Redesigning an antibody Fv against a VOC domain-containing protein

The target was a VOC domain-containing protein: MFDHLGFGVTNLAESKAFFLNALRPLGVSVAMESPYGVGLGRGGKPSMWLHETTEVPARLHIAIAADTRAEVDAFYSAALAAGGRDNGAPGLRPHYHPNYYAAFVIGPDGHNIEAVCHKAAQDVLAGQPK

The starting Fv, its heavy chain (HC) and light chain (LC) each numbered sequentially, was: VH: EVQLVESGGGLVQPGGSLRLSCAASGYTFTTGLMNWVRQAPGKGLEWVGWISPSTGKTTYAADFKRRFTFSLDTSKSTAYLQMNSLRAEDTAVYYCAKITFFLPDKPEPSFVWGQGTLVTVSS VL: DIQMTQSPSSLSASVGDRVTITCSASQDVKLWLNWYQQKPGKAPKVLIYFASSLLSGVPSRFSGSGSGTDFTLTISSLQPEDFATYYCQQLLSDPGTFGQGTKVEIK

Modelled complex:
Amino acid sequence: MFDHLGFGVTNLAESKAFFLNALRPLGVSVAMESPYGVGLGRGGKPSMWLHETTEVPARLHIAIAADTRAEVDAFYSAALAAGGRDNGAPGLRPHYHPNYYAAFVIGPDGHNIEAVCHKAAQDVLAGQPK
Amino acid sequence: EVQLVESGGGLVQPGGSLRLSCAASGYTFTTGLMNWVRQAPGKGLEWVGWISPSTGKTTYAADFKRRFTFSLDTSKSTAYLQMNSLRAEDTAVYYCAKITFFLPDKPEPSFVWGQGTLVTVSS
Amino acid sequence: DIQMTQSPSSLSASVGDRVTITCSASQDVKLWLNWYQQKPGKAPKVLIYFASSLLSGVPSRFSGSGSGTDFTLTISSLQPEDFATYYCQQLLSDPGTFGQGTKVEIK
Repeated sequence: MFDHLGFGVTNLAESKAFFLNALRPLGVSVAMESPYGVGLGRGGKPSMWLHETTEVPARLHIAIAADTRAEVDAFYSAALAAGGRDNGAPGLRPHYHPNYYAAFVIGPDGHNIEAVCHKAAQDVLAGQPK
Repeated sequence: EVQLVESGGGLVQPGGSLRLSCAASGYTFTTGLMNWVRQAPGKGLEWVGWISPSTGKTTYAADFKRRFTFSLDTSKSTAYLQMNSLRAEDTAVYYCAKITFFLPDKPEPSFVWGQGTLVTVSS
Repeated sequence: DIQMTQSPSSLSASVGDRVTITCSASQDVKLWLNWYQQKPGKAPKVLIYFASSLLSGVPSRFSGSGSGTDFTLTISSLQPEDFATYYCQQLLSDPGTFGQGTKVEIK
């Protein structure tokens, strides 16, 4: 649906470091980078553009799709390690729908960054609770 | 209209100092990078460096790093280039250029150049 | 540092000619390349940004192409006002180096 989104950040180097480390478990890498801006995405396609400005947007809520619940867990751990602030540990949010599995971390400039998996739990290791 | 005007150029002796100003009209320093570029008489364009209006971060070409310092006065929408230990080879027209690739309210980048100020370093 | 090499250093052409100027980078600069026109005594003016995007207000006879290391500025039908020196600049990484320039003279 979105081809890309772009937004301003107060410190480009700081935000690049956070987003790259936090989103790496979701297959995100640097697609394009210069002193003037950073494009992050999957498979070399720049889908998220960051640029440096004093006029940042109001706090955003951005959710990145994950293919598995394990990716959501890995996102949360990586985002906290990258200096993010906890805003919701990985888990089901049945109020949205029965398979909504997500984690939330506050990133630079106060943005609420989410990874979400919509797929049913297909299988876990035998004998482990979900 | 958005404009940049350099000033402060002139004649200075080798070893001397000079401060150039780059005054912006029609907007504030919020987005993009303020670049400094120079052009010696009859020569090509040479990148000197830039300063970020957002963080104050500076980056310089290696030859200038110890002698040139950028600063900003955001309340006056003015960028400064302090030049110390000037040499004859620093004789050039100095341009400031605001380079902005990503604007939230425009469909294309903004590239604004001043008309330049001449610095002559000579005995 | 990324070196930018322009070719030719100068050229002469007649009004109506198709003119091509090349710019070669010593390293991959992706699409982060601007083309400038500079007339004597004037500041440089951006013609093309991001390798191939024509800036608003620039005549459509100007076009840019290429990516990575090899870039071309084309003037499809040279006009008398196109007498100038043309520069490329890579903006991928600091220092944001310029090519040495190409002087275009009208016969």

All structures and effects on binding described here were computed with a model rather than measured.

The first step was HC W50V, in CDR-H2, where the tryptophan lay against Pro35 of the target. The variant was predicted to be a worse binder than the starting design, which remained the template, the best design so far and the basis for the next change. The modelled complex was too uncertain to show where the valine went. A proline ring makes a good nonpolar partner for a large side chain, and valine was probably too short to reach it.

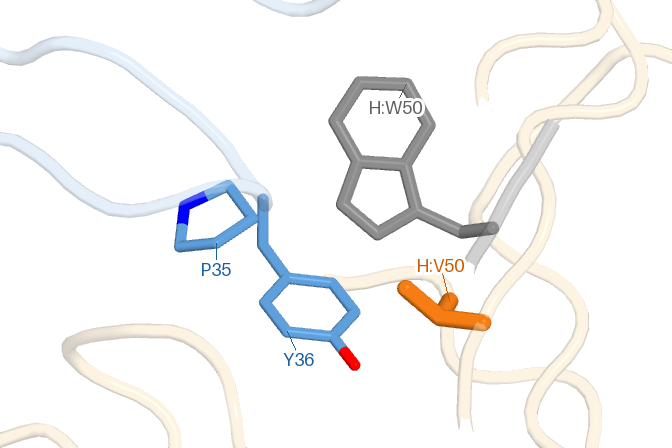
HC W50V beside target Pro35 and Tyr36, with the old side chain in gray, the new one in orange and the target's residues in blue. These views use one predicted model apiece and draw its polar contacts as dashes; the text follows the consensus of the predictions, so the two can differ.

The second step was HC S54A, in the same loop. The serine hydrogen-bonded to the backbone of target Thr10 and Thr53 and rested against target Glu52 and Thr53. With S54A, the modelled association seemed to improve, and the variant became the template. The alanine gave up the hydrogen bonds but kept the packing, while the neighbouring HC Thr55 gained a hydrogen bond to target Glu52. A hydroxyl has to shed water before it can bond to a partner, so the serine's bonds may have been worth little on balance, and the loop may have settled better without them.

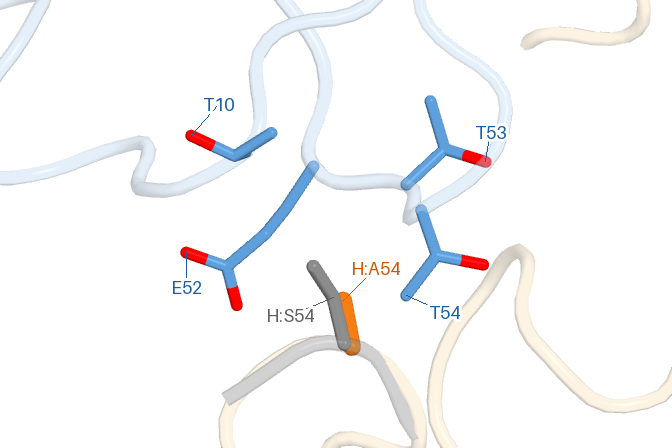
HC S54A with target Thr10, Glu52, Thr53 and Thr54.

Next came HC T31S, in CDR-H1, where the threonine both hydrogen-bonded to target Thr53 and leaned on it. The change was expected to leave the Fv about as able to bind as before, and the template kept its threonine. The serine still touched target Thr53 but lost the hydrogen bond, and HC Thr30 picked up a backbone hydrogen bond with target Thr54. The loss and the gain may have roughly cancelled.

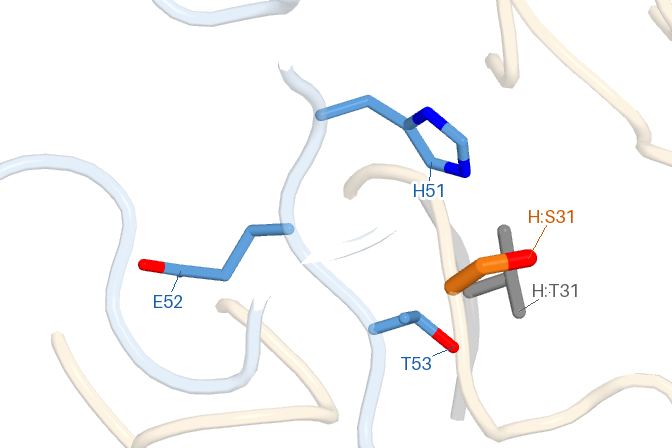
HC T31S with target His51, Glu52 and Thr53.

The fourth step was LC L92M, in CDR-L3, where the leucine only grazed target Glu33, Ser34 and Pro35. The variant was computed to bind more strongly than the template and took its place. The methionine made no more contact than the leucine had, and the gains appeared in CDR-L1. LC Leu31 came to lie against target Met32, and LC Trp32 both packed against target Glu33 and hydrogen-bonded to its backbone. The effect was therefore probably indirect, with an unbranched side chain at position 92 giving the adjacent loop room to approach the target.

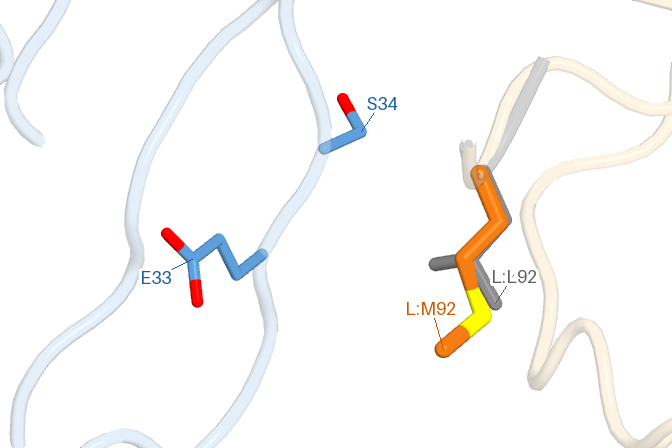
LC L92M with target Glu33 and Ser34.

HC T31S was then tried on this new template, in which the threonine still had its hydrogen bond and packing with target Thr53. Were the change adopted, the prediction went, the target would be held about equally tightly, and it was again left out. The serine kept the packing and lost the bond, this time with no gain elsewhere, which suggested that this hydrogen bond had contributed little in the first place.

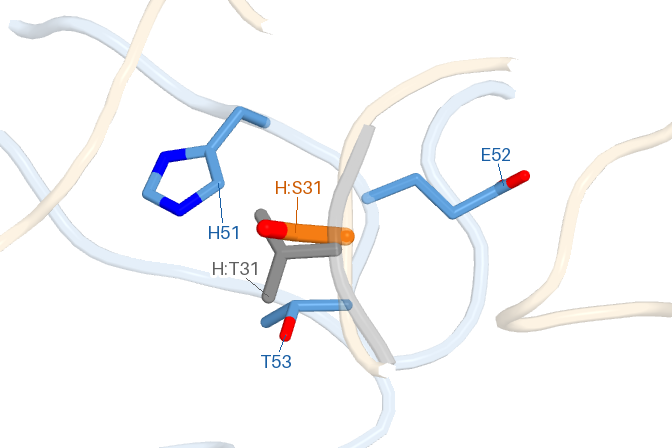
HC T31S beside the target strand bearing His51, Glu52 and Thr53.

The sixth step combined HC L33F+F102S with LC L31I+S93G. HC Leu33 had lain against target Pro35 and Tyr36, and HC Phe102, in CDR-H3, against target Tyr36, Gly37, Trp49 and His51. LC Leu31 had contacted target Met32, while LC Ser93 just brushed target Pro35. The predicted outcome for engagement of the target was a large loss, and none of the changes was kept. The variant could not be placed reliably on the target. Taking a phenyl ring away from a largely aromatic patch was a likely cause, as was crowding at HC position 33, but the four changes could not be separated.

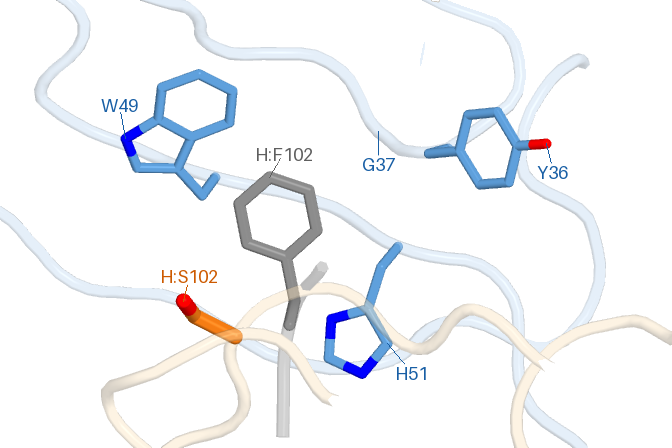
HC F102S, laid onto the template's pose, with target Tyr36, Gly37, Trp49 and His51.

The seventh step was HC F102L alone, replacing the ring that spanned target Tyr36, Gly37, Trp49 and His51. In the model this variant was a worse binder than the template, so the phenylalanine stayed. The leucine reached only target His51. Hydrophobic character was evidently not enough here: the patch appeared to need the length and flat face of a ring to engage its tyrosine, tryptophan and histidine together and to cover the glycine.

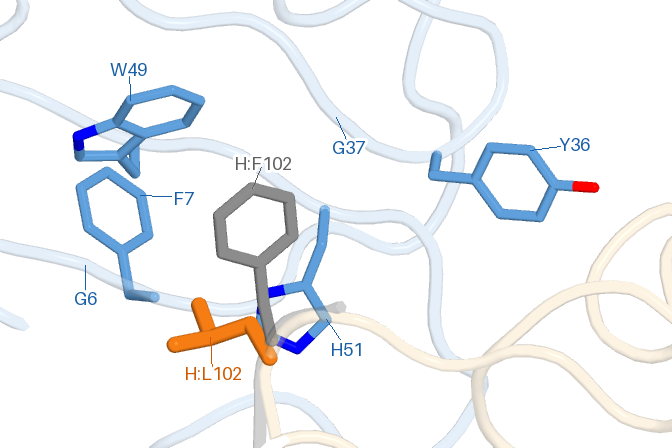
HC F102L with target Gly6, Phe7, Tyr36, Gly37, Trp49 and His51.

The eighth step joined HC N35A+I99P+F102M to LC L31D. All three original HC residues met target Tyr36, Asn35 through a hydrogen bond and Ile99 and Phe102 through packing, and LC Leu31 sat against target Met32. With these changes, the computed association seemed to deteriorate sharply, and the template stood. No dependable bound structure emerged. The set probably dismantled much of the pocket around target Tyr36, and it may also have distorted CDR-H3 with a proline and put a charge beside the target's nonpolar methionine. How much each change cost remained unknown.

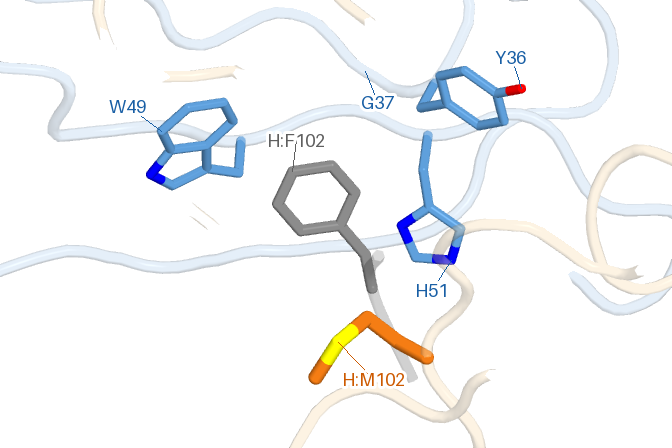
HC F102M, laid onto the template's pose, with target Tyr36, Gly37, Trp49 and His51.

The ninth step returned to HC W50V, with the template's tryptophan still resting on target Pro35. The change was predicted to leave the Fv less able to bind, and it was not carried forward. The valine made no consistent contact with the target, which supported the idea that it was too small to cover the proline.

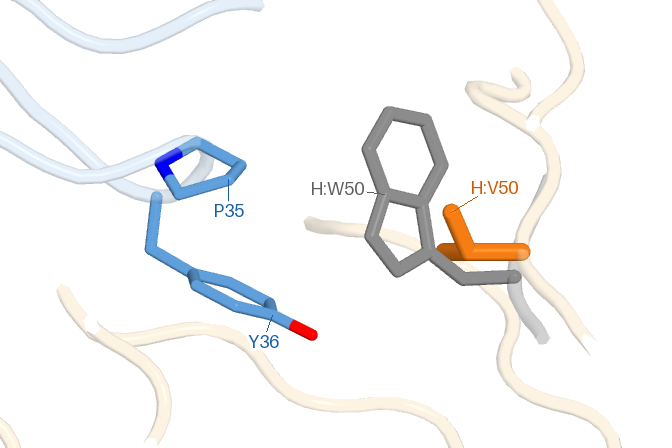
HC W50V with target Pro35 and Tyr36.

The tenth step was HC S52N+P53L+T55S together with LC M92S. In CDR-H2, Ser52 and Thr55 had both hydrogen-bonded to target Glu52, the threonine also packing against it, and HC Pro53 had only glanced off target Thr54. LC Met92 lay at the fringe of target Glu33, Ser34 and Pro35. The variant was modelled as binding more strongly than the template, and all four changes were carried forward.

HC Asn52 kept a hydrogen bond to target Glu52, as suits an amide facing a carboxylate. HC Ser55 lost its bond and only skimmed that glutamate, HC Leu53 had no lasting contact, and LC Ser92 remained peripheral. These contacts did not explain the gain. Replacing the proline might have relaxed CDR-H2, but no single change could be given the credit.

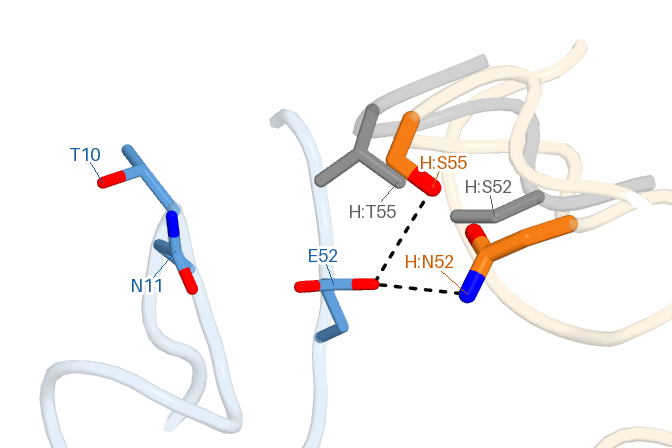
HC S52N+T55S with target Thr10, Asn11 and Glu52.

The eleventh step paired HC F101M+F102D with LC S92Q+D94V. Both HC phenylalanines had pressed against target Tyr36, with Phe102 extending to target Gly37, Trp49 and His51. LC Ser92 had only light contact with target Glu33 to Pro35, and LC Asp94 with Pro35. The computed result for engagement of the target was a severe loss, and the template was unchanged. The Fv's position on the target was too uncertain for contacts to be read. An aspartate would be costly to bury in the aromatic patch, which fitted the other replacements of HC Phe102, although the accompanying changes may also have contributed.

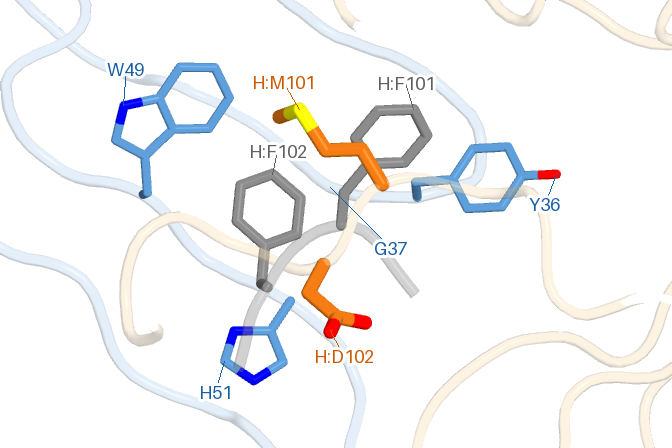
HC F101M+F102D, laid onto the template's pose, with target Tyr36, Gly37, Trp49 and His51.

The twelfth step was LC K30S, in CDR-L1, where the lysine scarcely reached target Ala31. With serine there, the target was expected to be held about equally tightly, and the lysine was retained. The serine made a similarly faint contact, now with target Met32. At this edge of the interface, neither the lysine's length nor its charge seemed to matter much.

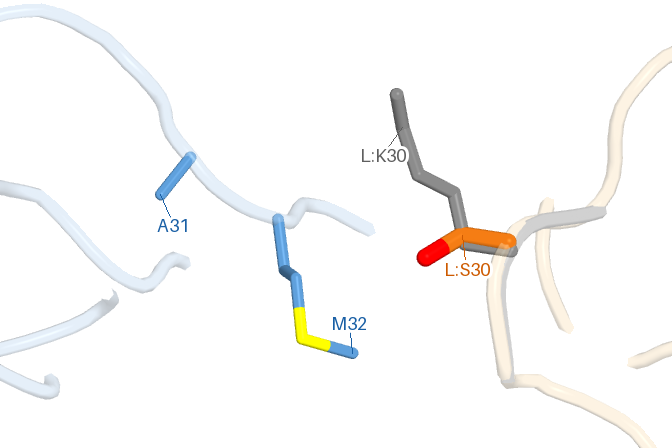
LC K30S with target Ala31 and Met32.

Then came HC K106S, at a CDR-H3 position with no persistent contact with the target. The variant was predicted to be about as good a binder as the template and was not taken up. The serine did not engage the target either, so the position probably lay outside the binding surface despite belonging to a CDR.

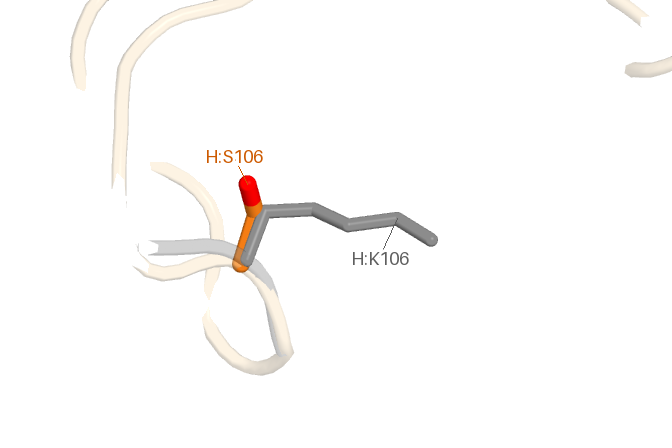
HC K106S, with no target residue near enough to be drawn.

The fourteenth step was HC I99L, where the isoleucine flanked target Tyr36. With I99L, the modelled association seemed to hold, and the template kept isoleucine. The leucine lay against the same tyrosine. This side of the pocket apparently accepted an aliphatic group of that size wherever it branched.

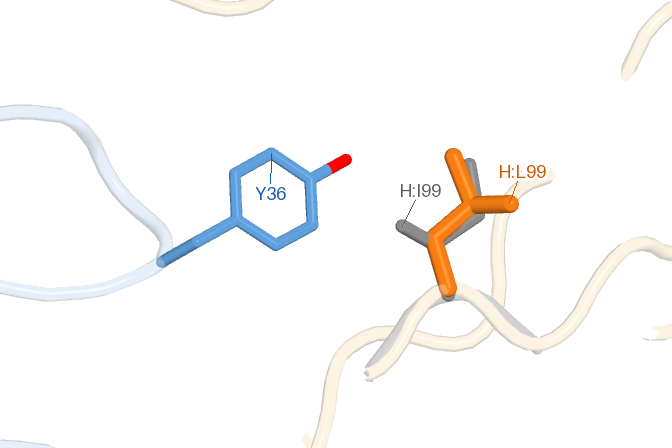
HC I99L with target Tyr36.

The fifteenth step was HC L33N, replacing the leucine that lay across target Pro35 and Tyr36. The change was computed to leave the Fv far less able to bind, and it was discarded. There was no trustworthy complex to inspect, but here the loss belonged to a single change. Asparagine is close to leucine in size and shape, so polarity was the likely cause: an amide would give up water and get little back from the faces of the two rings.

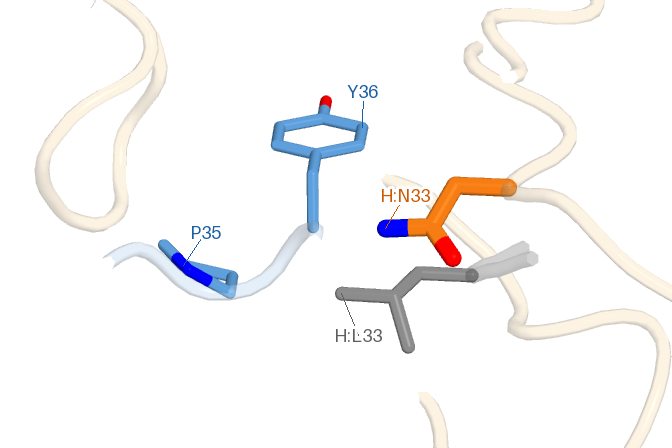
HC L33N with target Pro35 and Tyr36.

The sixteenth step was HC W50I, again at the tryptophan that covered target Pro35. The variant was predicted to bind about as strongly as the template, which kept its tryptophan. The isoleucine only just reached the proline, so an aromatic ring was apparently not essential here. Its extra carbon may have filled space that valine could not, although CDR-H2 had also changed since valine was tried, and that could equally account for the difference.

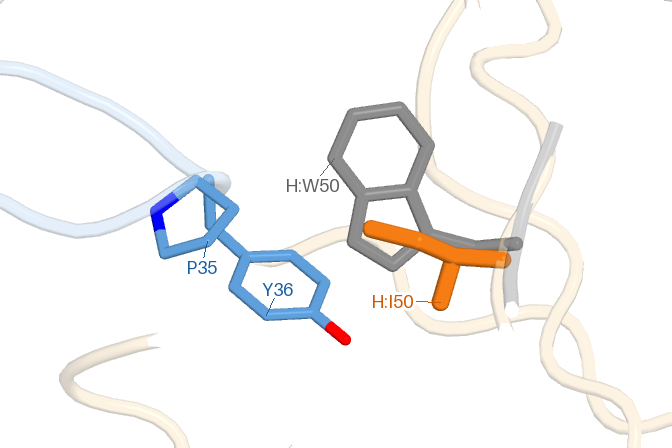
HC W50I with target Pro35 and Tyr36.

The best design overall was the template from the tenth step, carrying HC S52N+P53L+S54A+T55S and LC L92S relative to the start. It was predicted to bind far better than the starting Fv, with moderate confidence in the modelled interface.

Its sequence was: VH: EVQLVESGGGLVQPGGSLRLSCAASGYTFTTGLMNWVRQAPGKGLEWVGWINLASGKTTYAADFKRRFTFSLDTSKSTAYLQMNSLRAEDTAVYYCAKITFFLPDKPEPSFVWGQGTLVTVSS VL: DIQMTQSPSSLSASVGDRVTITCSASQDVKLWLNWYQQKPGKAPKVLIYFASSLLSGVPSRFSGSGSGTDFTLTISSLQPEDFATYYCQQLSSDPGTFGQGTKVEIK

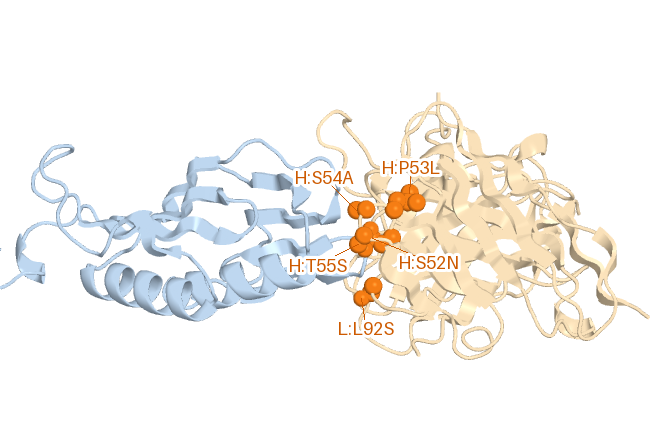
The whole final complex, with the target in pale blue, the Fv in pale orange and the side chains that differ from the start as orange spheres.

Above all, the predictions favored a binder that enclosed the target's Pro35 and Tyr36 loop in mostly nonpolar side chains. HC Leu33, Ile99, Phe101 and Phe102 and LC Trp32 and Leu91 surrounded the tyrosine, and HC Asn35 supplied a hydrogen bond to it, though only some of these were tested singly. The clearest preferences were for a nonpolar leucine at HC 33 and an aromatic ring at HC 102, reaching on to target Trp49 and His51. HC 99 accepted isoleucine or leucine, and HC 50, beside the proline, tryptophan or isoleucine.

Around that core, the favored design had a hydrogen-bond donor at HC 52 facing target Glu52, alanine at HC 54, and a small residue at HC 31, where threonine and serine both served. LC Leu31 and Trp32 lay along target Met32 to Ser34. Gains came from changes at these margins, sometimes without any new contact by the changed residue, while replacing the lysines at LC 30 and HC 106 made little difference. The predictions argued against a polar residue at HC 33, valine at HC 50, loss of the ring at HC 102, and changing several residues around target Tyr36 at once.